Recognition of phosphoribosyl-ATP pyrophosphatase by an antibody Fv

The surface covered on phosphoribosyl-ATP pyrophosphatase from Leifsonia xyli subsp. xyli consisted mostly of helices, with a few connecting loop residues. It mixed leucine, alanine and aromatic side chains with acidic and basic groups.

Target sequence: MKTFDDLFAELSEKAATRPEGSGTVRELDAGVHSIGKKIVEEAAEVWMAAEHESDEAFAEEASQLIYHLQVMMLAKGLTLADVYRHL

Starting antibody Fv: VH: EVQLVESGAEVKKPGSSVKVSCKASGGTFNYNMISWVRQAPGQGLEWMGRILAGDGDARYAQKFQGRVTITADESTSTAYMELSSLRSEDTAVYYCAREVVLEYSTVMAYWGQGTTVTVSS VL: QSALTQPASVSGSLGQSVTISCTGTSSDFGYELYASWYQQHPGKAPNLMIYDTNRASGVSNRFSGSKSGNTASLTISGLQAEDEADYYCSSNIGSNSSVFGGGTKLTVL

Modelled complex:
């Protein structure tokens, strides 16, 4: 089962090695403004799923929000520690 | 392939400033974290500061706060480190390095060849 | 003095193993130290060998990293002449800052 930390390690490696065809690399290269739009879009889908869709649909949308949040963390040069110390 | 190429050696007088460049290639510069590390003759490595190139946000080691300025130019994929009010103790090799974000730390994965700065009176 | 403490020098014979330590405090680094290790030959830029407990790409499996609390260790097995170099640990300190240990000179006897 992939955890939040496991996903971040995977995305960090993609950012560093830049494999061909990587959607993560394309999103990073698109920049903070573009990533921010995806975060807002996915947050809205999480909200709509919570109000109108199944628990599974909500979980799927929440996982996508987590993904884009982690891409933003990489775009800002932040580690898990930088975020977790505020929890 | 990531490569970092630094500007050439400098000889400076006390009280002056030096600006070292670090040109990055082999990837997108926007989200490179470029750090600067110096090494005086016979001494260890000393981290000076870092910049997130696309953001322009720089952080400095306390020892250098007020004397060092790190900047980046996205259009040329180049980072710069300027050290002011030079003294003989600033004689060192100055390295740039690209930092990579990991889970709980960053690492200096790619290094420039080093720029020798000599401050003599 | 650096917030990360390394021995000034270590030595070992060809074919043997040597371990270099790197110690910080919990006030500076939290409960676990996430260190990286760099090898530097004279006149050359440092080269990343270990990040946390993982080998960097292309690094011989003779090099390994480990940690226990706030102490990280670099172990080099099967010592070879070319392993003679300076070794530095590094970690993040505070928010968005890094620090190097004082460095360890490895002599191969």
């Amino acid at each position: 089962m992939k955890t939040f930390d496991d996903l971040f390690a995977e995305l960090s490696e993609k950012a560093a090695t830049r494999p061909e065809g990587s959607g993560t690399v394309r999103e990073l290269d698109a920049g903070v403004h573009s990533i921010g739009k995806k975060i807002v879009e996915e947050a809205a889908e999480v909200w709509m799923a919570a109000e109108h869709e199944s628990d599974e649909a909500f979980a799927e949308e929440a996982s996508q929000l987590i993904y884009h949040l982690q891409v933003m963390m990489l775009a800002k040069g932040l580690t898990l520690a930088d975020v977790y110390r505020h929890l | 392939e990531v490569q970092l190429v630094e500007s050439g050696a400098e000889v400076k007088k006390p009280g002056s400033s030096v600006k070292v460049s670090c040109k990055a290639s082999g990837g997108t510069f926007n989200y490179n974290m470029i750090s600067w590390v110096r090494q005086a003759p016979g001494q260890g490595l000393e981290w000076m500061g870092r910049i997130l190139a696309g953001d322009g946000d720089a952080r400095y080691a306390q020892k250098f706060q007020g004397r060092v300025t790190i900047t980046a130019d996205e259009s040329t994929s180049t980072a710069y480190m300027e050290l002011s009010s030079l003294r003989s103790e600033d004689t060192a090799v100055y390295y740039c390095a690209r930092e990579v974000v990991l889970e709980y730390s960053t690492v200096m994965a790619y290094w420039g060849q080093g720029t020798t700065v000599t401050v003599s009176s | 003095q650096s917030a990360l403490t390394q021995p000034a020098s270590v030595s070992g014979s060809l074919g043997q193993s040597v371990t270099i330590s790197c110690t910080g405090t919990s006030s500076d680094f939290g409960y676990e130290l996430y260190a990286s290790w760099y090898q530097q030959h004279p006149g050359k830029a440092p080269n990343l060998m270990i990040y946390d407990t993982n080998r960097a790409s292309g690094v011989s499996n003779r090099f390994s990293g480990s940690k226990s609390g706030n102490t990280a260790s670099l172990t080099i097995s099967g010592l070879q002449a070319e392993d003679e170099a300076d070794y530095y640990c590094s970690s993040n300190i505070g928010s968005n800052s890094s620090v190097f240990g004082g460095g360890t000179k490895l002599t191969v006897l």

All structures and binding effects described here were computed, and none was measured. Numbering is sequential along each chain, and heavy-chain and light-chain residues belong to the binder.

At the outset, the third heavy-chain loop lay against target residues from Asp5 to Ala16 and from Leu74 to Ala81. The first heavy-chain loop reached the region of target Asp29, and the second met target Lys76. Each round modified the current lead, initially this starting design.

1. With heavy-chain Thr28Asp, Tyr31Leu and Val101Thr, predicted affinity stayed about where it was. Asp28 formed a salt bridge with target Arg18 but sat near the like charge of target Asp29. Leu31 kept target Leu28 and exchanged Gly31 and Val32 for Ala15. Valine at 101 had touched target Phe8, Ser12, Leu74, Gly77 and Thr79, whereas the more polar threonine retained only Leu74. The new salt bridge may have offset these losses, and the lead was unchanged.

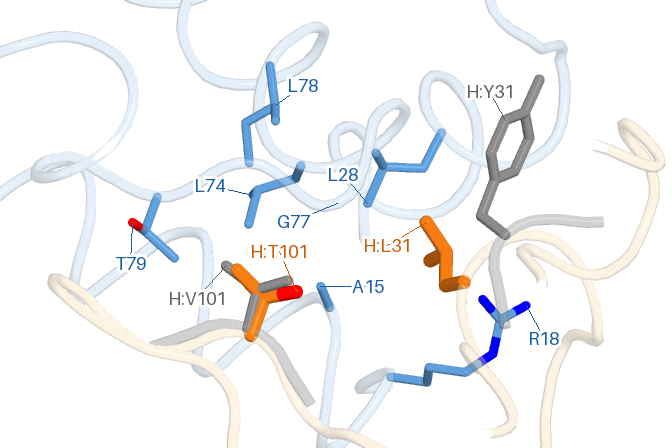
Heavy-chain Val101Thr and Tyr31Leu near target Ala15, Leu28 and Leu74, with old side chains gray, new ones orange and target residues blue. Each close-up shows one of several predicted models, with close polar atoms joined by dashes; the text follows the consensus of the predictions, so the two can differ.

2. Heavy-chain Tyr104Arg was assessed, and the variant was predicted to underperform the current lead. The tyrosine had hydrogen-bonded to target Asp5 and rested against Leu80 and Ala81. The variant could not be placed reliably, so a cost from losing the ring was only an inference.

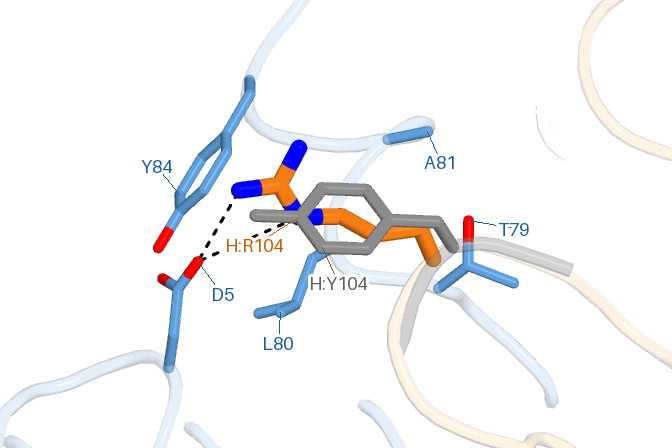
Heavy-chain Tyr104Arg with target Asp5, Leu80, Ala81 and Tyr84.

3. On substitution of heavy-chain Glu103Arg, computed binding went down. Glutamate had lain against target Ala9 and Leu80, sharing a main-chain hydrogen bond with the latter. A long cationic side chain may have fitted this close approach poorly, although the model was too uncertain to show how.

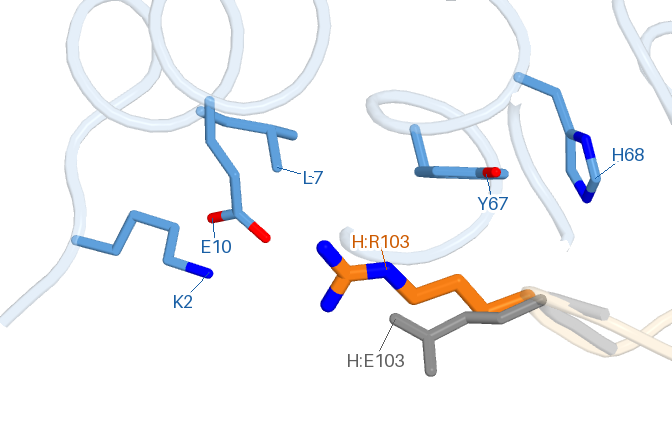
Heavy-chain Glu103Arg, with the old binder laid onto the new pose, near target Leu7, Glu10 and Tyr67.

4. Heavy-chain Thr28Ser, Ser105Leu and Met108Phe produced looser predicted binding than the current lead. Thr28 had hydrogen-bonded to target Arg18 and Asp29, Ser105 had grazed target Thr79, and Met108 had made no lasting contact. Without a dependable pose, the loss could not be traced to any one substitution.

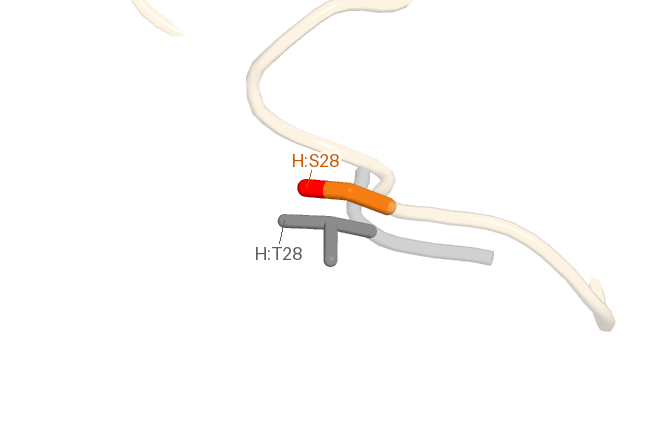
Heavy-chain Thr28Ser, with the old binder laid onto the new pose and no target residue near enough to draw.

5. In terms of modelled binding, heavy-chain Leu52Arg, Thr106Arg and Met108Phe were an improvement over the current lead. Like the leucine before it, Arg52 lay against target Lys76, and it added a hydrogen bond to that residue's backbone despite their like charges. Position 106, formerly just brushing target Thr79, gained a salt bridge to target Asp82. Phe108 stayed off the interface, so the arginines seemed the likelier contributors, though neither was isolated. All three substitutions were carried forward.

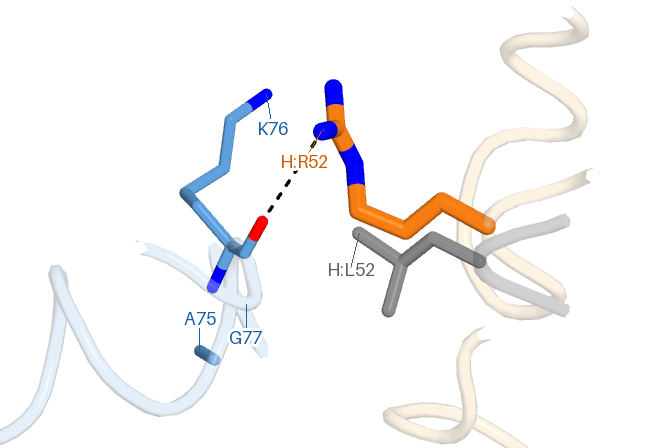
Heavy-chain Leu52Arg with target Ala75, Lys76 and Gly77.

6. With heavy-chain Thr28Asp and light-chain Ser95Phe, expected affinity was essentially unchanged. Position 28 lost its hydrogen bond to target Arg18 and brought a negative charge against Asp29. Position 95 shifted from target Asp82 to Leu78, a more natural partner for a phenyl ring. These effects may have cancelled, and neither substitution was kept.

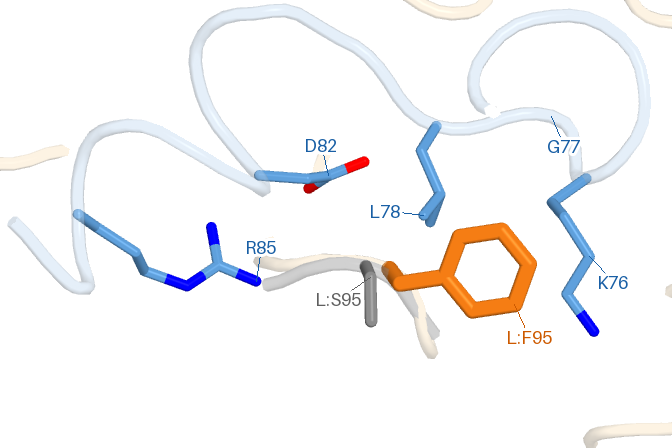
Light-chain Ser95Phe with target Leu78, Asp82 and Arg85.

7. When heavy-chain Tyr31Leu, Val101Tyr and Glu103Val were assessed, the variant fell far short of the current lead in predicted binding. Tyr31 had touched target Leu28, Glu103 had bonded to the backbone of target Leu80, and Val101 had nestled among target Phe8, Leu74, Gly77 and Thr79. Tyrosine may have been too large for that niche, but no trustworthy pose emerged, and the other substitutions could have contributed.

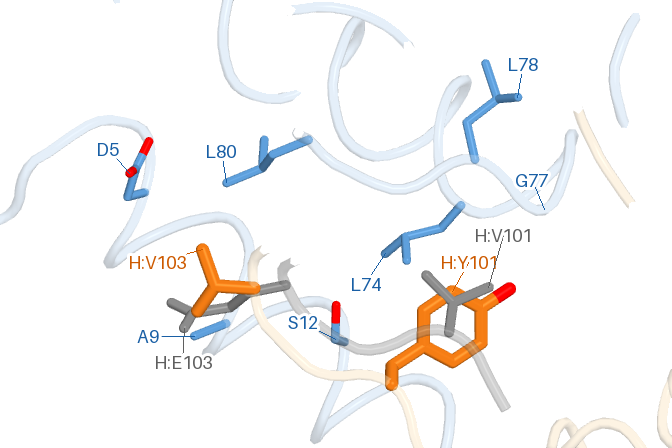
Heavy-chain Glu103Val and Val101Tyr with target Ala9, Leu74, Gly77 and Leu80.

8. After heavy-chain Tyr31Val and Arg52Glu, computed binding stayed put. The smaller valine no longer reached target Leu28, and Glu52 only skimmed target Lys76, losing the backbone hydrogen bond without forming a salt bridge. Compensation perhaps came from heavy-chain Ala53, now against target Lys76, and heavy-chain Gly54, now bonded to the backbone of target Ala75. The lead was retained.

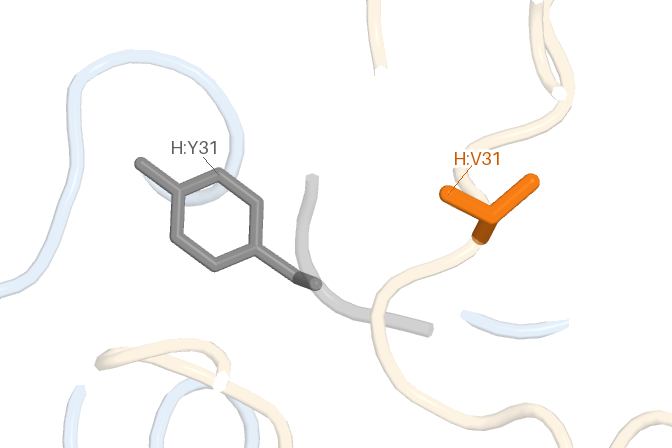
Heavy-chain Tyr31Val, with the old binder laid onto the new pose and no target residue within drawing range.

9. Heavy-chain Glu103Met and Tyr104Arg, with light-chain Gly94Asp, were neither a gain nor a loss in predicted binding. Met103 preserved the main-chain bond to target Leu80 and added contact with Asp5. Arg104 replaced tyrosine's hydrogen bond to target Asp5 with a salt bridge and lay along Leu80, Ala81 and Tyr84, while light-chain position 94 remained peripheral. Arginine at 104 was thus tolerated in this setting, unlike in round 2, but the set was not adopted.

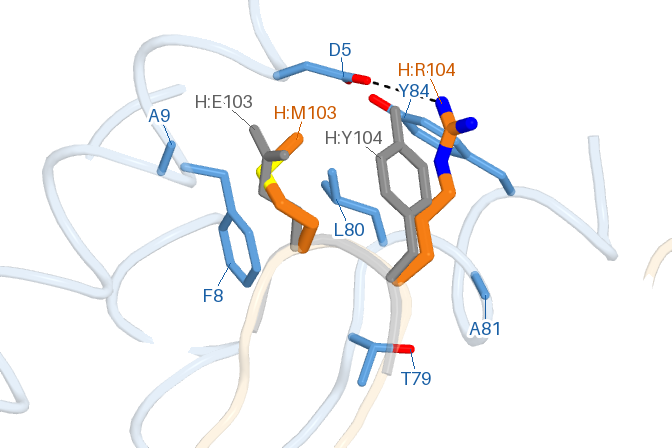
Heavy-chain Glu103Met and Tyr104Arg with target Asp5, Ala9, Leu80 and Tyr84.

10. Heavy-chain Glu103Ser, compared with the current lead, produced tighter modelled binding. Serine gave up glutamate's packing against target Ala9 and Leu80, but kept the main-chain bond to Leu80 and gained a backbone hydrogen bond with target Ser12. Heavy-chain Val101 also reached target Leu78. A small, neutral side chain plausibly let the loop settle more favorably, and the substitution was carried forward.

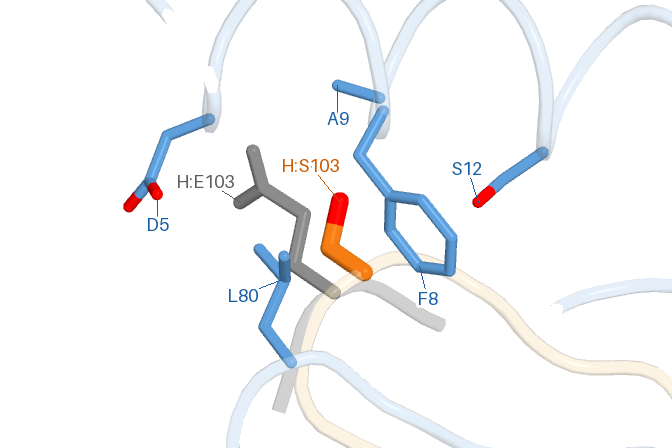
Heavy-chain Glu103Ser with target Ala9, Ser12 and Leu80.

11. With heavy-chain Tyr104Phe and Arg106Tyr, predicted affinity fell steeply. The substitutions removed both the hydroxyl that had bonded to target Asp5 and the charge that had paired with target Asp82. Leaving these carboxylates without their partners was a likely cause, although the new pose was unreliable and the two effects could not be separated.

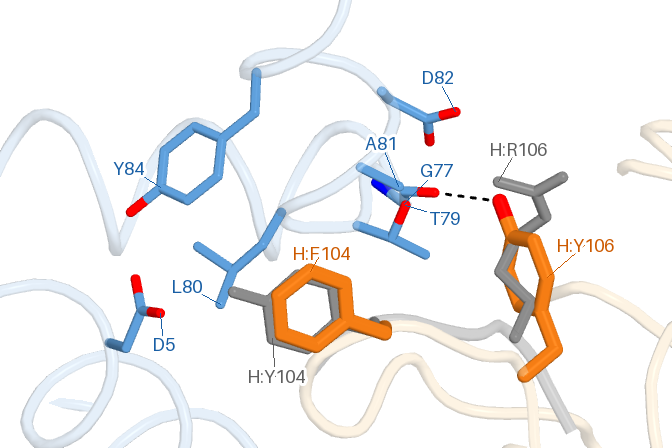
Heavy-chain Tyr104Phe and Arg106Tyr with target Asp5, Leu80 and Asp82.

12. Heavy-chain Thr28Ser and Ser105Leu were assessed, and the variant was predicted to outperform the current lead. Position 28 eased away from target Asp29, and leucine at 105 grazed target Thr79 just as serine had, so the contacts did not explain the gain. Both substitutions were carried forward. They had also belonged to the unfavorable set in round 4, which suggested that their effect depended on the surrounding sequence.

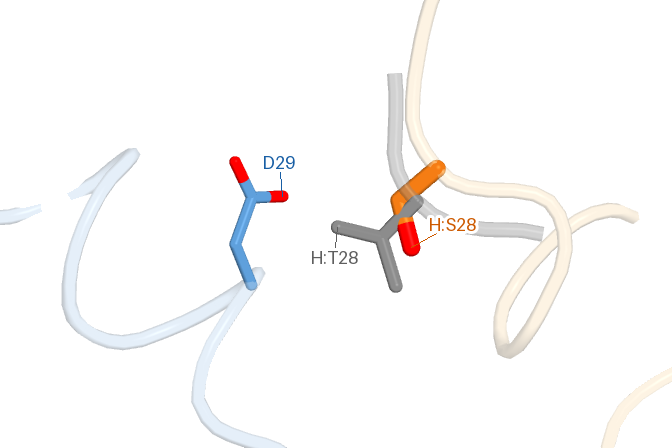
Heavy-chain Thr28Ser beside target Asp29.

13. After light-chain Ser95Lys, computed binding held steady. Serine had made glancing contact with target Asp82 and Arg85, whereas lysine brushed only Arg85 and formed no salt bridge. This position at the rim appeared to contribute little, and serine was retained.

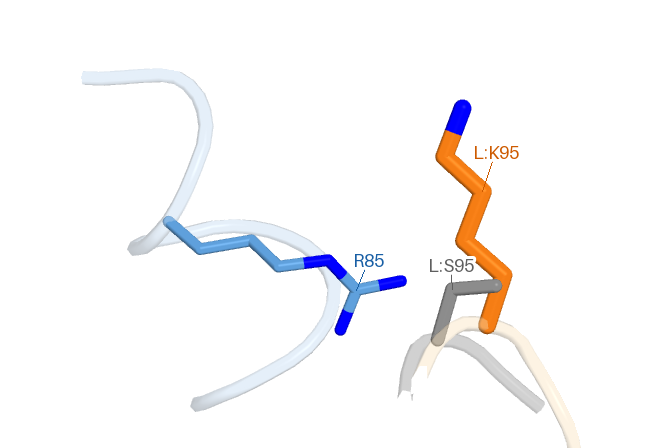
Light-chain Ser95Lys beside target Arg85.

14. Heavy-chain Ser103His and Tyr104Ile produced looser predicted binding than the current lead. Histidine reached target Ala9 and hydrogen-bonded to Glu13, but the main-chain bond to target Leu80 disappeared. Isoleucine lost tyrosine's bond to target Asp5 and its packing against Leu80, Ala81 and Tyr84. The new contacts apparently could not replace this anchorage.

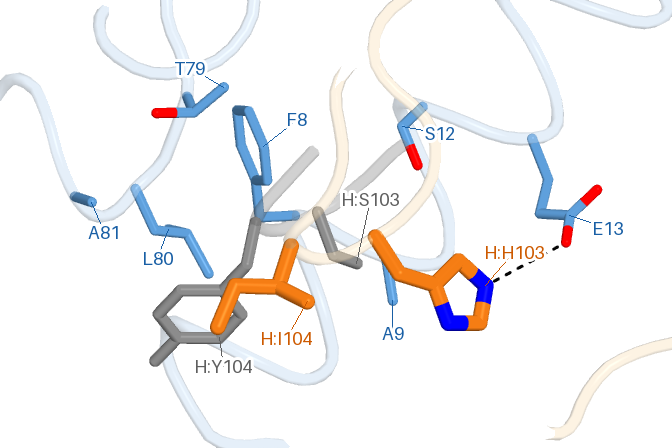
Heavy-chain Ser103His and Tyr104Ile with target Ala9, Ser12, Glu13 and Leu80.

15. In terms of modelled binding, heavy-chain Arg52Gln was a step backward. Arginine had lain against target Lys76 and bonded to its backbone, whereas glutamine bonded to the backbone of target Ala75. Relief of charge repulsion seemingly did not repay the lost contact. Glutamate had been tolerated here in round 8, but alongside another substitution and with neighboring residues taking up contacts.

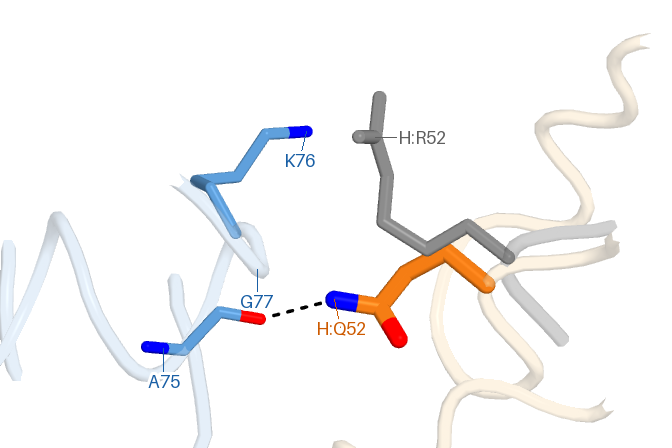
Heavy-chain Arg52Gln with target Ala75, Lys76 and Gly77.

16. With heavy-chain Met33Pro, Ala58Thr and Leu102Tyr, expected affinity dropped sharply. Proline lost methionine's contact with target Gly77, and position 58 remained away from the target. Position 102 moved from target Ser12 and Glu13 to Ala16, while heavy-chain Ser103 lost its bond with target Ser12. The bulkier ring or proline's restricted backbone may have disturbed the seating of the loops.

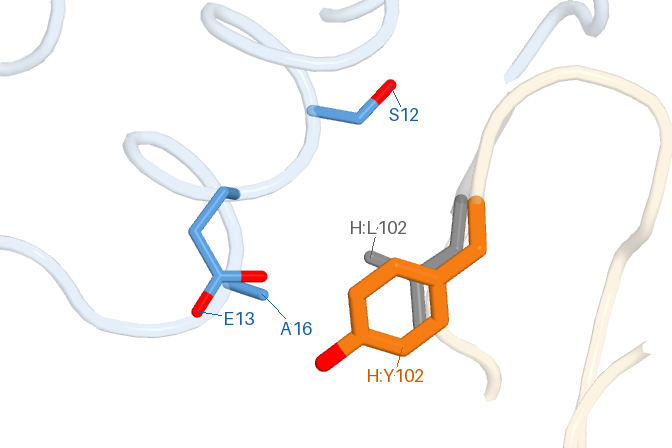
Heavy-chain Leu102Tyr with target Ser12, Glu13 and Ala16.

17. On assessment of heavy-chain Leu105Arg with light-chain Tyr51His, the variant was predicted to underperform the current lead by a wide margin. Arg105, like leucine, made only marginal contact, and the shorter histidine lost the framework tyrosine's hydrogen bond to target Glu13. Heavy-chain Leu102 and Ser103 also lost contacts with target Ser12. A weakened hold on that helix could account for the decline, though neither substitution was tested alone.

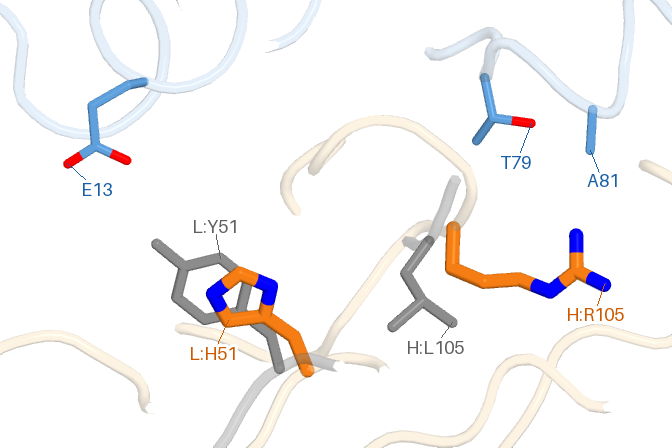
Heavy-chain Leu105Arg and light-chain Tyr51His with target Glu13, Thr79 and Ala81.

18. After heavy-chain Ser28Tyr and Asp55Tyr, computed binding went down. Tyr28 pressed against target Asp29, which serine had scarcely reached, and bonded to its backbone. Tyr55 lay against target Val32 and Lys76 but gave up aspartate's salt bridge to that lysine. The ion pair may have been worth more here than the added aromatic contact, and the lead was kept.

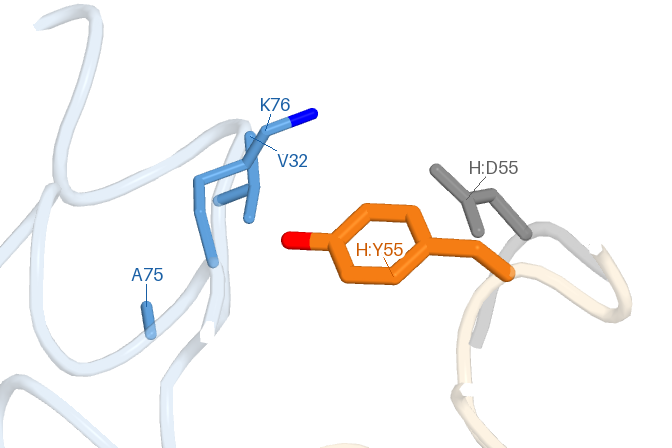
Heavy-chain Asp55Tyr with target Val32, Ala75 and Lys76.

The best design overall was the lead from round 12, carrying heavy-chain Thr28Ser, Leu52Arg, Glu103Ser, Ser105Leu, Thr106Arg and Met108Phe. It was predicted to bind far better than the start, and its interface was modelled with moderate confidence.

Final sequence: VH: EVQLVESGAEVKKPGSSVKVSCKASGGSFNYNMISWVRQAPGQGLEWMGRIRAGDGDARYAQKFQGRVTITADESTSTAYMELSSLRSEDTAVYYCAREVVLSYLRVFAYWGQGTTVTVSS VL: QSALTQPASVSGSLGQSVTISCTGTSSDFGYELYASWYQQHPGKAPNLMIYDTNRASGVSNRFSGSKSGNTASLTISGLQAEDEADYYCSSNIGSNSSVFGGGTKLTVL

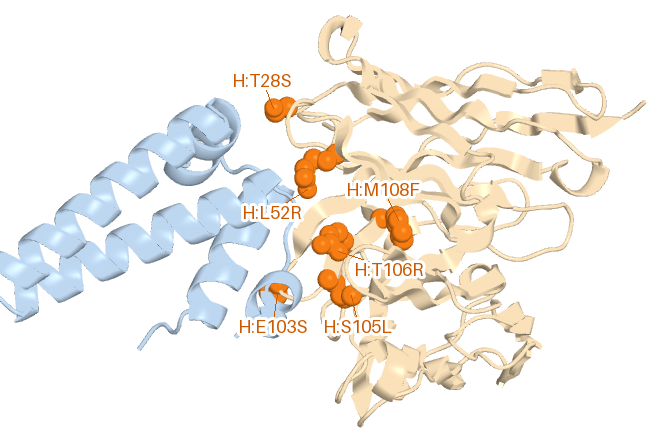
The whole final complex, with the target pale blue, the binder pale orange and side chains that differ from the start as orange spheres.

Against this target, the predictions favored an interface centered on the third heavy-chain loop. Compact, nonpolar Val101 sat among target Phe8, Leu74 and Leu78, and heavy-chain Leu102 covered target Ser12 and Glu13. A small serine at heavy-chain 103 suited backbone bonding with target Ser12 and Leu80, and was the only gain isolated by a single substitution. Heavy-chain 104 appeared to need a side chain, such as tyrosine, that could both donate a hydrogen bond to target Asp5 and lie along Leu80 and Ala81.

Around that core, the favored design supplied polar partners: heavy-chain Arg106 for target Asp82, heavy-chain Arg52 and Asp55 for the backbone and charge of target Lys76, and light-chain Tyr51 for target Glu13. Heavy-chain 28 and 31 and light-chain 95 were more permissive. The predictions disfavored arginine at heavy-chain 103 and glutamine at 52. They also weighed against tyrosine at heavy-chain 101 or 102, proline at heavy-chain 33, and replacing the polar partners with aromatic side chains unable to make the same bonds, although that evidence came only from combined substitutions.